Scientist: A tryptophan sits in a loop beside the helices and strands of this site on recombination protein NinB. The binder is an 89-residue minibinder.

Target: MSKELLIDVSNSEEIEFAIARAKHAISKGLERAPIQIALRHKQARRTTDQNRLLWAILRDVAEQVEWYGQHLTSEEWKDVFTVSLKRQKVVPGIDGGFIMVGGRTSKMTKQEFSDLVELINAFGNDHGVRWSDPALKAYEQIKEAA

Starting design: SENEEAIAFLERLIARLESALENDDVDSSNVIYFLSKEGLYPLAAFIAAASAQSGDDSEESSERRKRFNRRVLEIFLRRLKRYLAELRA

Structure prediction before any mutation:
């Protein structure tokens, strides 16, 4: 329920300042509840760039594609594409064989995110979408980093 | 075991999908049927809706649609292979 505090430490010279910030935050947080400290390597910038790409291409689709007489928002398009790529699970079928069913939604892995972008790109190309300069630039940066 | 049967099912599904791609058997009716039979209803419905909205039966439009369907199946194939690898791990 509580929002996480994130303190970036990029080099050894930043350690003392970061610890001082953490100490202050821990003292304040203990007024409400016990505190847990977690250390992990900072996530790559690609996550932020991936989000920028996703919303740029969704915006291009939302502005240019009319869907059965309706105008979907970028968020609605995200839901359409995400549902289409739900994680699948093999389960026993009623007839004694096996079938695939949609699994529950979870955070996307890097590869699952790439699949989503590829699907949106294929759909937009099929529907004559002209990709904006921000979308093209962001896509090429991710493609080159891969 | 159930895990071994799920793996066998997935291997057969992957092989059928690879065969469809190799033979260019990717028109919309075949893709929709295949995905629906395998329980992938949201994706099948998405392809069906995209195909119906096109409305143009020209040879050029048909080939564009087959290229789109091929891309969708390739994405799905990669996802199945990742799932298979997870089951084997």
């Amino acid at each position: 329920m509580s929002k996480e505090l994130l303190i970036d430490v990029s080099n050894s010279e930043e350690i003392e300042f970061a610890i001082a910030r953490a100490k202050h935050a821990i003292s304040k947080g203990l007024e409400r509840a016990p505190i847990q400290i977690a250390l992990r390597h900072k996530q790559a910038r690609r996550t932020t760039d991936q989000n920028r790409l996703l919303w740029a291409i969704l915006r291009d689709v939302a502005e240019q594609v009319e869907w059965y007489g309706q105008h979907l928002t970028s968020e609605e398009w995200k839901d359409v594409f995400t549902v289409s790529l739900k994680r699948q699970k093999v389960v026993p079928g009623i007839d004694g064989g096996f079938i695939m069913v949609g699994g529950r939604t979870s955070k996307m892995t890097k590869q699952e995110f790439s699949d989503l972008v590829e699907l949106i790109n294929a759909f937009g190309n099929d529907h004559g979408v002209r990709w904006s300069d921000p979308a093209l630039k962001a896509y090429e940066q991710i493609k080159e980093a891969a | 075991s159930e895990n071994e049967e799920a793996i066998a099912f997935l291997e057969r599904l992957i092989a059928r999908l690879e065969s469809a791609l190799e033979n260019d058997d990717v028109d919309s009716s075949n893709v929709i049927y295949f995905l629906s039979k395998e329980g992938l209803y949201p994706l099948a419905a998405f392809i069906a809706a995209a195909s119906a909205q096109s409305g143009d039966d020209s040879e050029e439009s048909s080939e564009r649609r087959k290229r789109f369907n091929r891309r969708v199946l390739e994405i799905f194939l990669r996802r199945l292979k990742r799932y298979l690898a997870e089951l084997r791990a």

How do they meet?

Colleague: All the complexes are computed models, and the binding outcomes are predictions, not measurements. Binder helix 3 lies against that tryptophan, W67, and the target's F81 and F123. Helix 1 covers the target's strands, while helix 4 offers arginines to its acidic D115, E118 and D126.

Scientist: Is it true that the binder substitutions A50Q and R65H leave binding unaffected?

Colleague: No, predicted binding drops. Where A50 only grazes the target, Q50 rests against its F123 and hydrogen-bonds to D126 and H127. H65, however, loses the arginine's salt bridge to target D126, which may outweigh those gains.

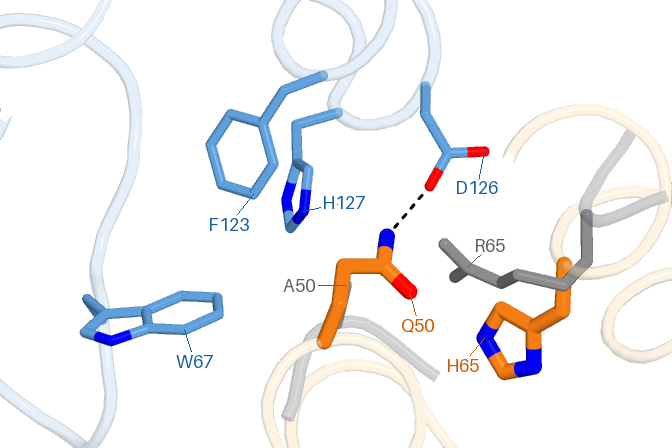
A50Q and R65H, with old side chains gray, new ones orange, and target W67, F123, D126 and H127 blue. Only one of the repeated predictions is pictured each time, with dashes for its possible hydrogen bonds; the text goes by what most predictions agree on, which may be fewer bonds.

Scientist: Relative to the starting design, is the mutant with L40S, L43N and A49M tighter or looser?

Colleague: Far looser, by prediction. Originally, L40 meets target Q88, L43 brushes target S84, and A49 nestles against target W67 and Y68. The mutant cannot be placed reliably, so crowding by methionine and the loss of nonpolar leucine surface are only possible explanations.

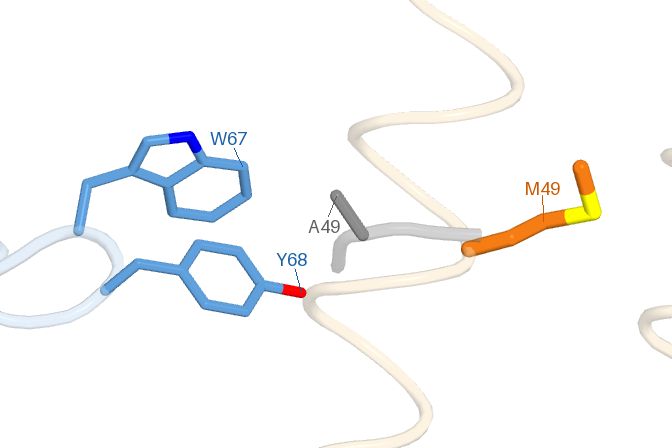
A49M overlaid on the earlier design's pose, beside target W67 and Y68.

Scientist: Do F68E and Y83D cost us anything?

Colleague: Yes, much of the predicted binding, and no dependable arrangement emerges. Binder F68 normally covers target A122, F123 and D126, while Y83 lies along target K89 and V90. Both rings go, and glutamate near D126 plausibly adds repulsion.

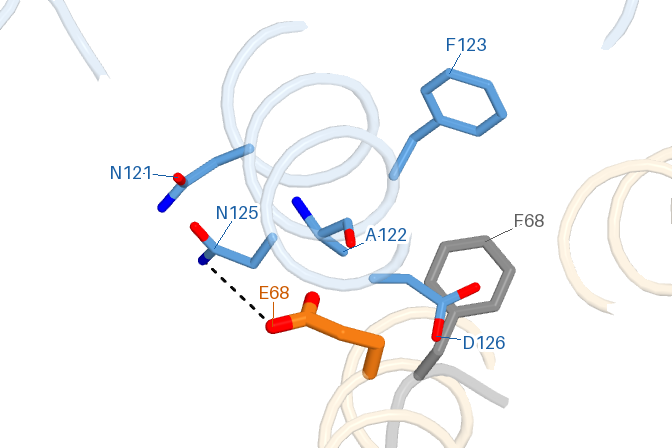
F68E with target A122, F123 and D126.

Scientist: Does the mutant with Q53F and R79Y bind more tightly or more loosely?

Colleague: Much more loosely in the models, with its position uncertain. Q53 hydrogen-bonds to the target backbone at E66 and Y68. R79 does so at L85 and pairs with target D115. Aromatic rings probably cannot reproduce that polar network.

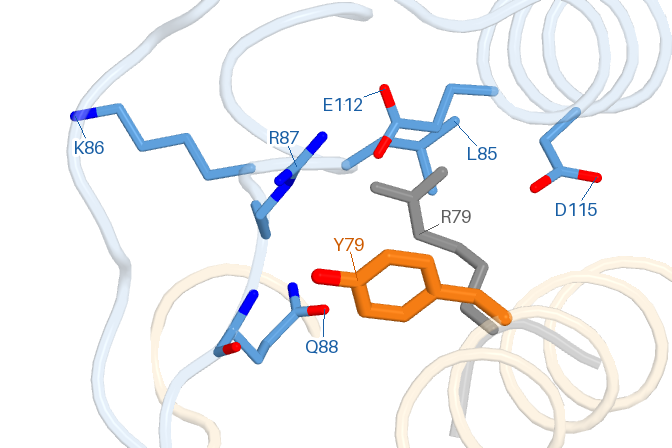
R79Y superimposed on the earlier design's pose, near target L85 and D115.

Scientist: What do A6F and Q53M do to affinity?

Colleague: They lower the computed affinity. F6 reaches target K89 as well as V90, but binder Y83 loses its hydrogen bond to the V90 backbone. M53 touches target W67 and H127 but gives up glutamine's backbone bonds. The added packing may not repay the lost hydrogen bonds.

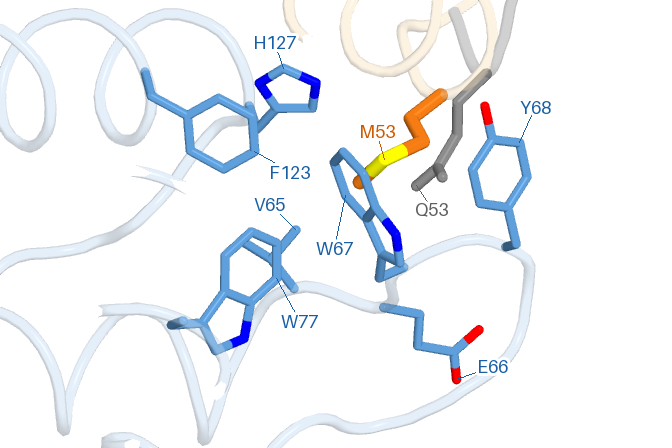
Q53M with target E66, W67, Y68 and H127.

Scientist: What's the likely effect of L80V, R82Y and Y83F?

Colleague: A predicted loss in binding. Position 80 skims target M100 either way. Y82 hydrogen-bonds to target Q111 but forfeits the salt bridge to D115. F83, lacking a hydroxyl, loses the bond to target V90 and settles against M100. Either polar loss could matter.

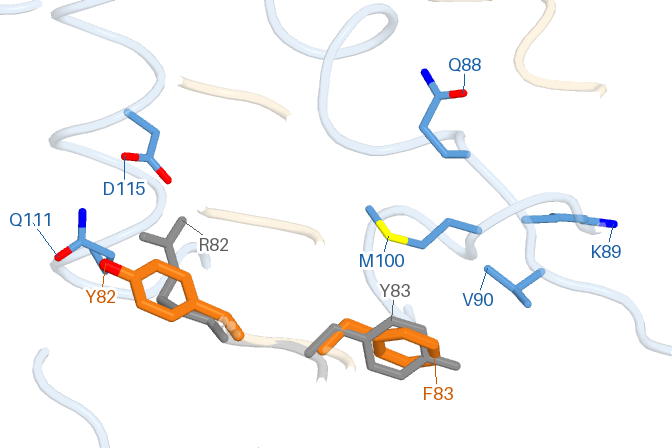
Y83F and R82Y with target V90, M100, Q111 and D115.

Scientist: Would E2Y, E38L and R64I leave binding unaffected?

Colleague: No, binding is expected to drop, though the mutant's placement is unclear. E2 and E38 hardly reach the target, whereas R64 holds target D126 through a salt bridge and a backbone hydrogen bond. Isoleucine's side chain can make neither, so it is a reasonable suspect.

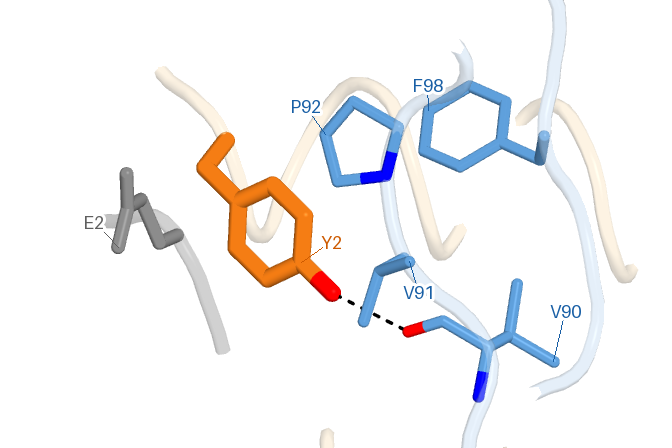
E2Y with target V90, P92 and F98.

Scientist: Is the mutant with L40E, R78Q and Y83H a tighter or a looser binder?

Colleague: It is predicted to be far looser, with no trustworthy pose. Neutral glutamine cannot replace R78's salt bridges to target D115 and E118. The other substitutions may also disturb L40's fit against target Q88 and Y83's bond to target V90.

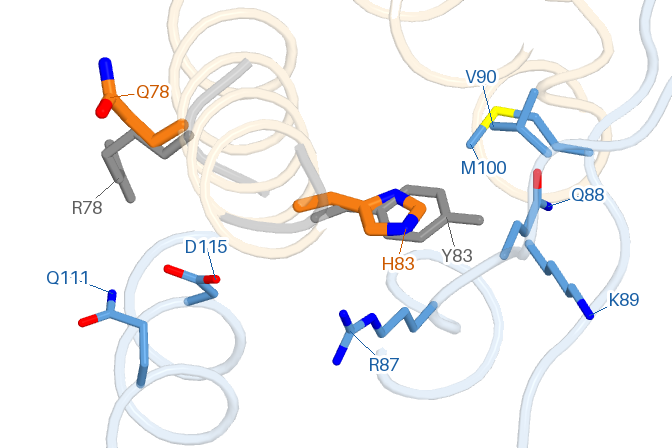
Y83H and R78Q with target K89, V90 and D115.

Scientist: Is there any cost to A49V and R65Q?

Colleague: Yes, a large predicted loss, and the complex is left unresolved. Branched valine may be too bulky for alanine's place against target W67 and Y68, and it suits helices less well. R65Q also removes a charged partner of target D126.

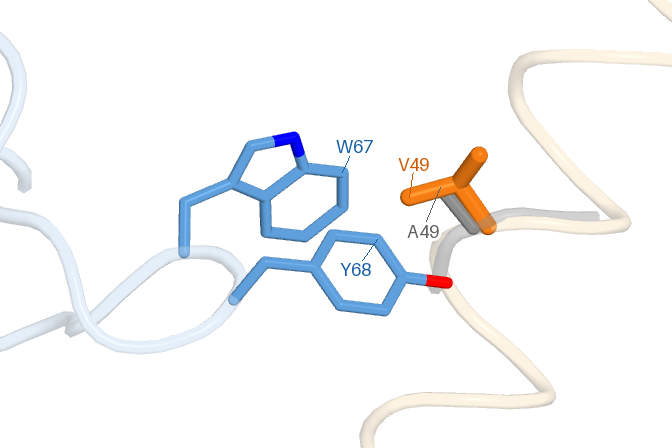
A49V beside target W67 and Y68.

Scientist: With I75H and R78Y, is binding tighter or looser?

Colleague: Much looser, by computation, without a convincing pose. I75 lies against target D115, E118 and L119, and R78 bridges those same acids. I infer that this patch prefers an aliphatic side chain with positive charge beside it.

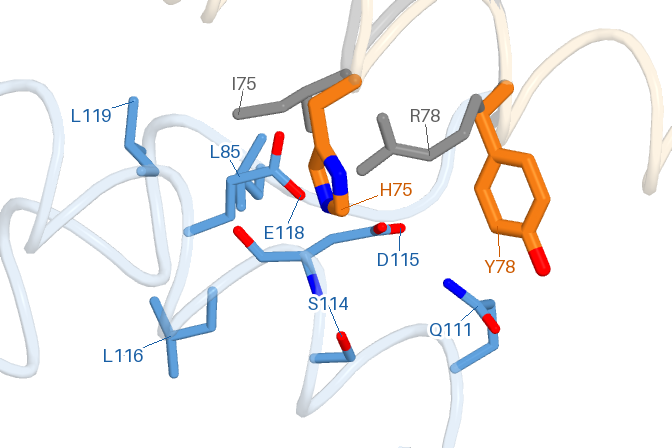
I75H and R78Y laid onto the earlier design's pose, with target D115, E118 and L119.

Scientist: What do E38Y and A50V do to affinity?

Colleague: They raise the predicted affinity, and both carry forward into the best design so far. E38 only grazes target M100, whereas Y38 makes a backbone-to-backbone hydrogen bond with it, which does not directly involve the ring. V50 fits against target W67 and F123, apparently filling nonpolar space that alanine leaves open. Neither substitution can take sole credit.

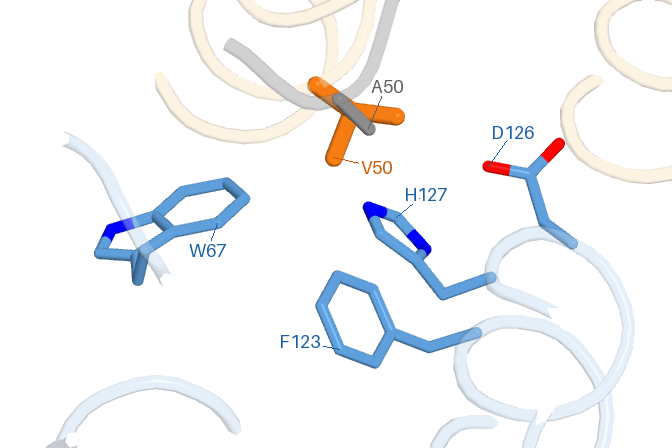
A50V with target W67, F123, D126 and H127.

Scientist: Is it true that adding A6Q, A52R and S62I leaves binding unaffected?

Colleague: Yes, predicted binding is essentially unaffected, so they are not kept. Q6 retains alanine's contact with target V90 and adds a hydrogen bond to its backbone, without evident benefit. Position 52 still only brushes target Y68, and position 62 makes no lasting contact.

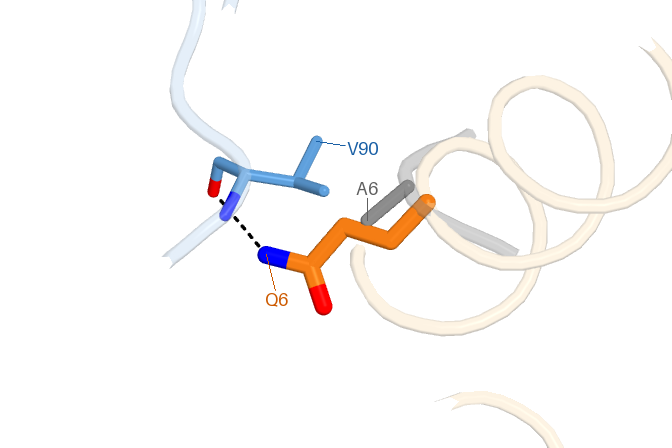
A6Q beside target V90.

Scientist: Relative to the best design so far, is the mutant with F9W, F68Y and I75Y tighter or looser?

Colleague: Far looser in the predictions, with no reliable placement. F9 sits among target V90, F98, I99 and M100, while F68 and I75 line the target's acidic helix. Each substitution adds bulk, perhaps more than these sites can hold.

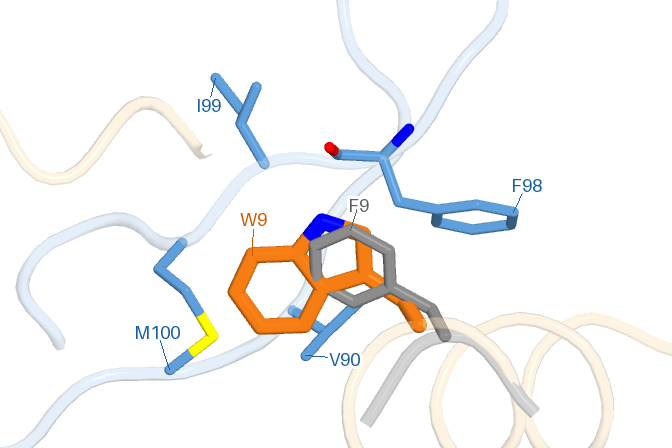
F9W overlaid on the earlier design's pose, with target V90, F98, I99 and M100.

Scientist: Do F46W, A49L and R82S cost us anything?

Colleague: Yes, modelled binding falls sharply. W46 gains target L119 but loses phenylalanine's contacts with V80 and F123. L49 touches target W67 and Y68, while S82 abandons target Q111 and D115. Binder L40 and P42 lose contacts too, suggesting that the larger residues displace helix 3.

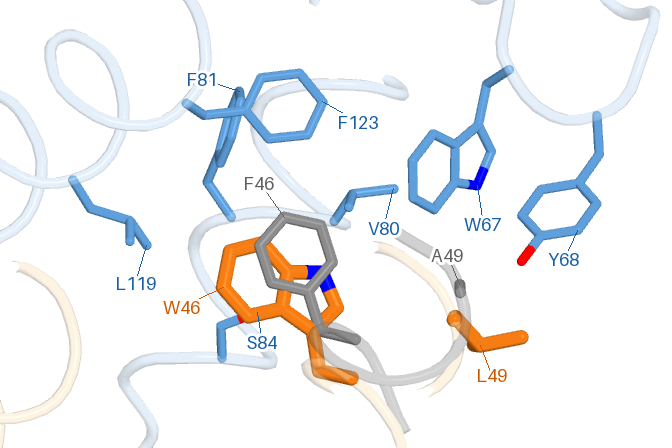
F46W and A49L with target W67, Y68, V80, F81, L119 and F123.

Scientist: Does the mutant with L13V, E22A and L40I bind more tightly or more loosely?

Colleague: More tightly, by prediction, and it becomes the best design so far. V13 keeps leucine's contact with target M100, I40 keeps M100 but leaves target Q88, and position 22 stays off the interface. These contacts do not explain the gain.

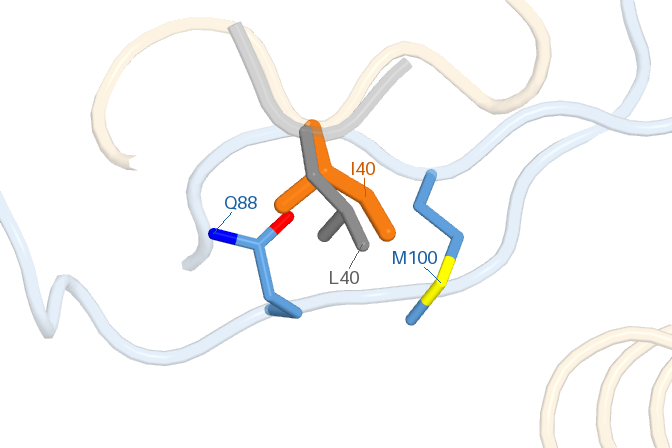
L40I with target Q88 and M100.

Scientist: What's the likely effect of S29E and R88K?

Colleague: No real change is expected in binding, and neither is kept. Neither binder position holds a steady target contact before or after. Binder Q53 regains a hydrogen bond to the target's E66 backbone, to no apparent advantage.

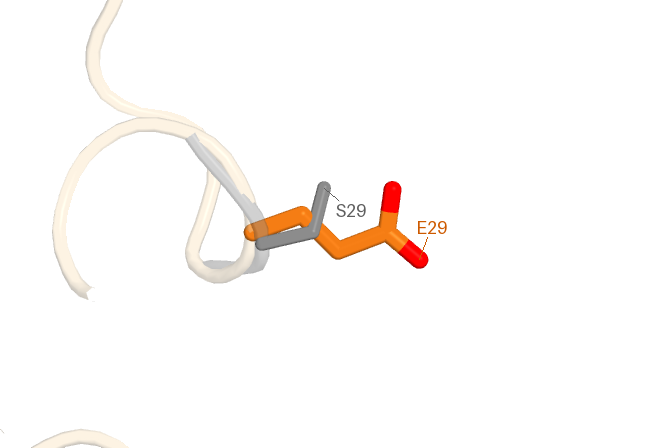
S29E, with no target residue near enough to draw.

Scientist: Which design is best overall?

Colleague: The one carrying L13V, E22A, E38Y, L40I and A50V. It is predicted to bind far better than the start, with a confidently modelled interface.

Final design: SENEEAIAFLERVIARLESALANDDVDSSNVIYFLSKYGIYPLAAFIAAVSAQSGDDSEESSERRKRFNRRVLEIFLRRLKRYLAELRA

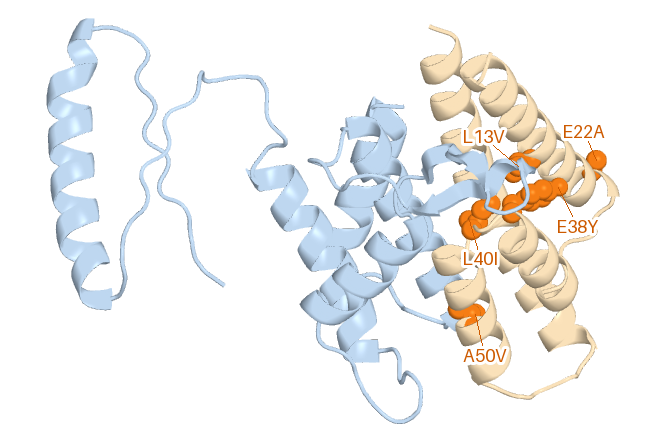
The final complex, with the target pale blue, the binder pale orange, and side chains that differ from the start as orange spheres.

Scientist: So what does this target want from a binder?

Colleague: The substitutions come in groups, so individual preferences are inferences. The predictions favor a closely fitted nonpolar face: binder F9 on the target's strands, F46, F68 and I75 on its helices, and small A49 with modestly larger V50 beside its W67. Binder V13 and I40 meet target M100, and Y38 bonds to its backbone.

They also favor binder arginines at 64, 65, 78, 79 and 82 facing target D115, E118 and D126, with hydrogen-bonding side chains at binder Q53 and Y83. They argue against removing those positive charges, enlarging the already snug positions 9, 46, 49, 68 and 75, or trading interface rings for acids.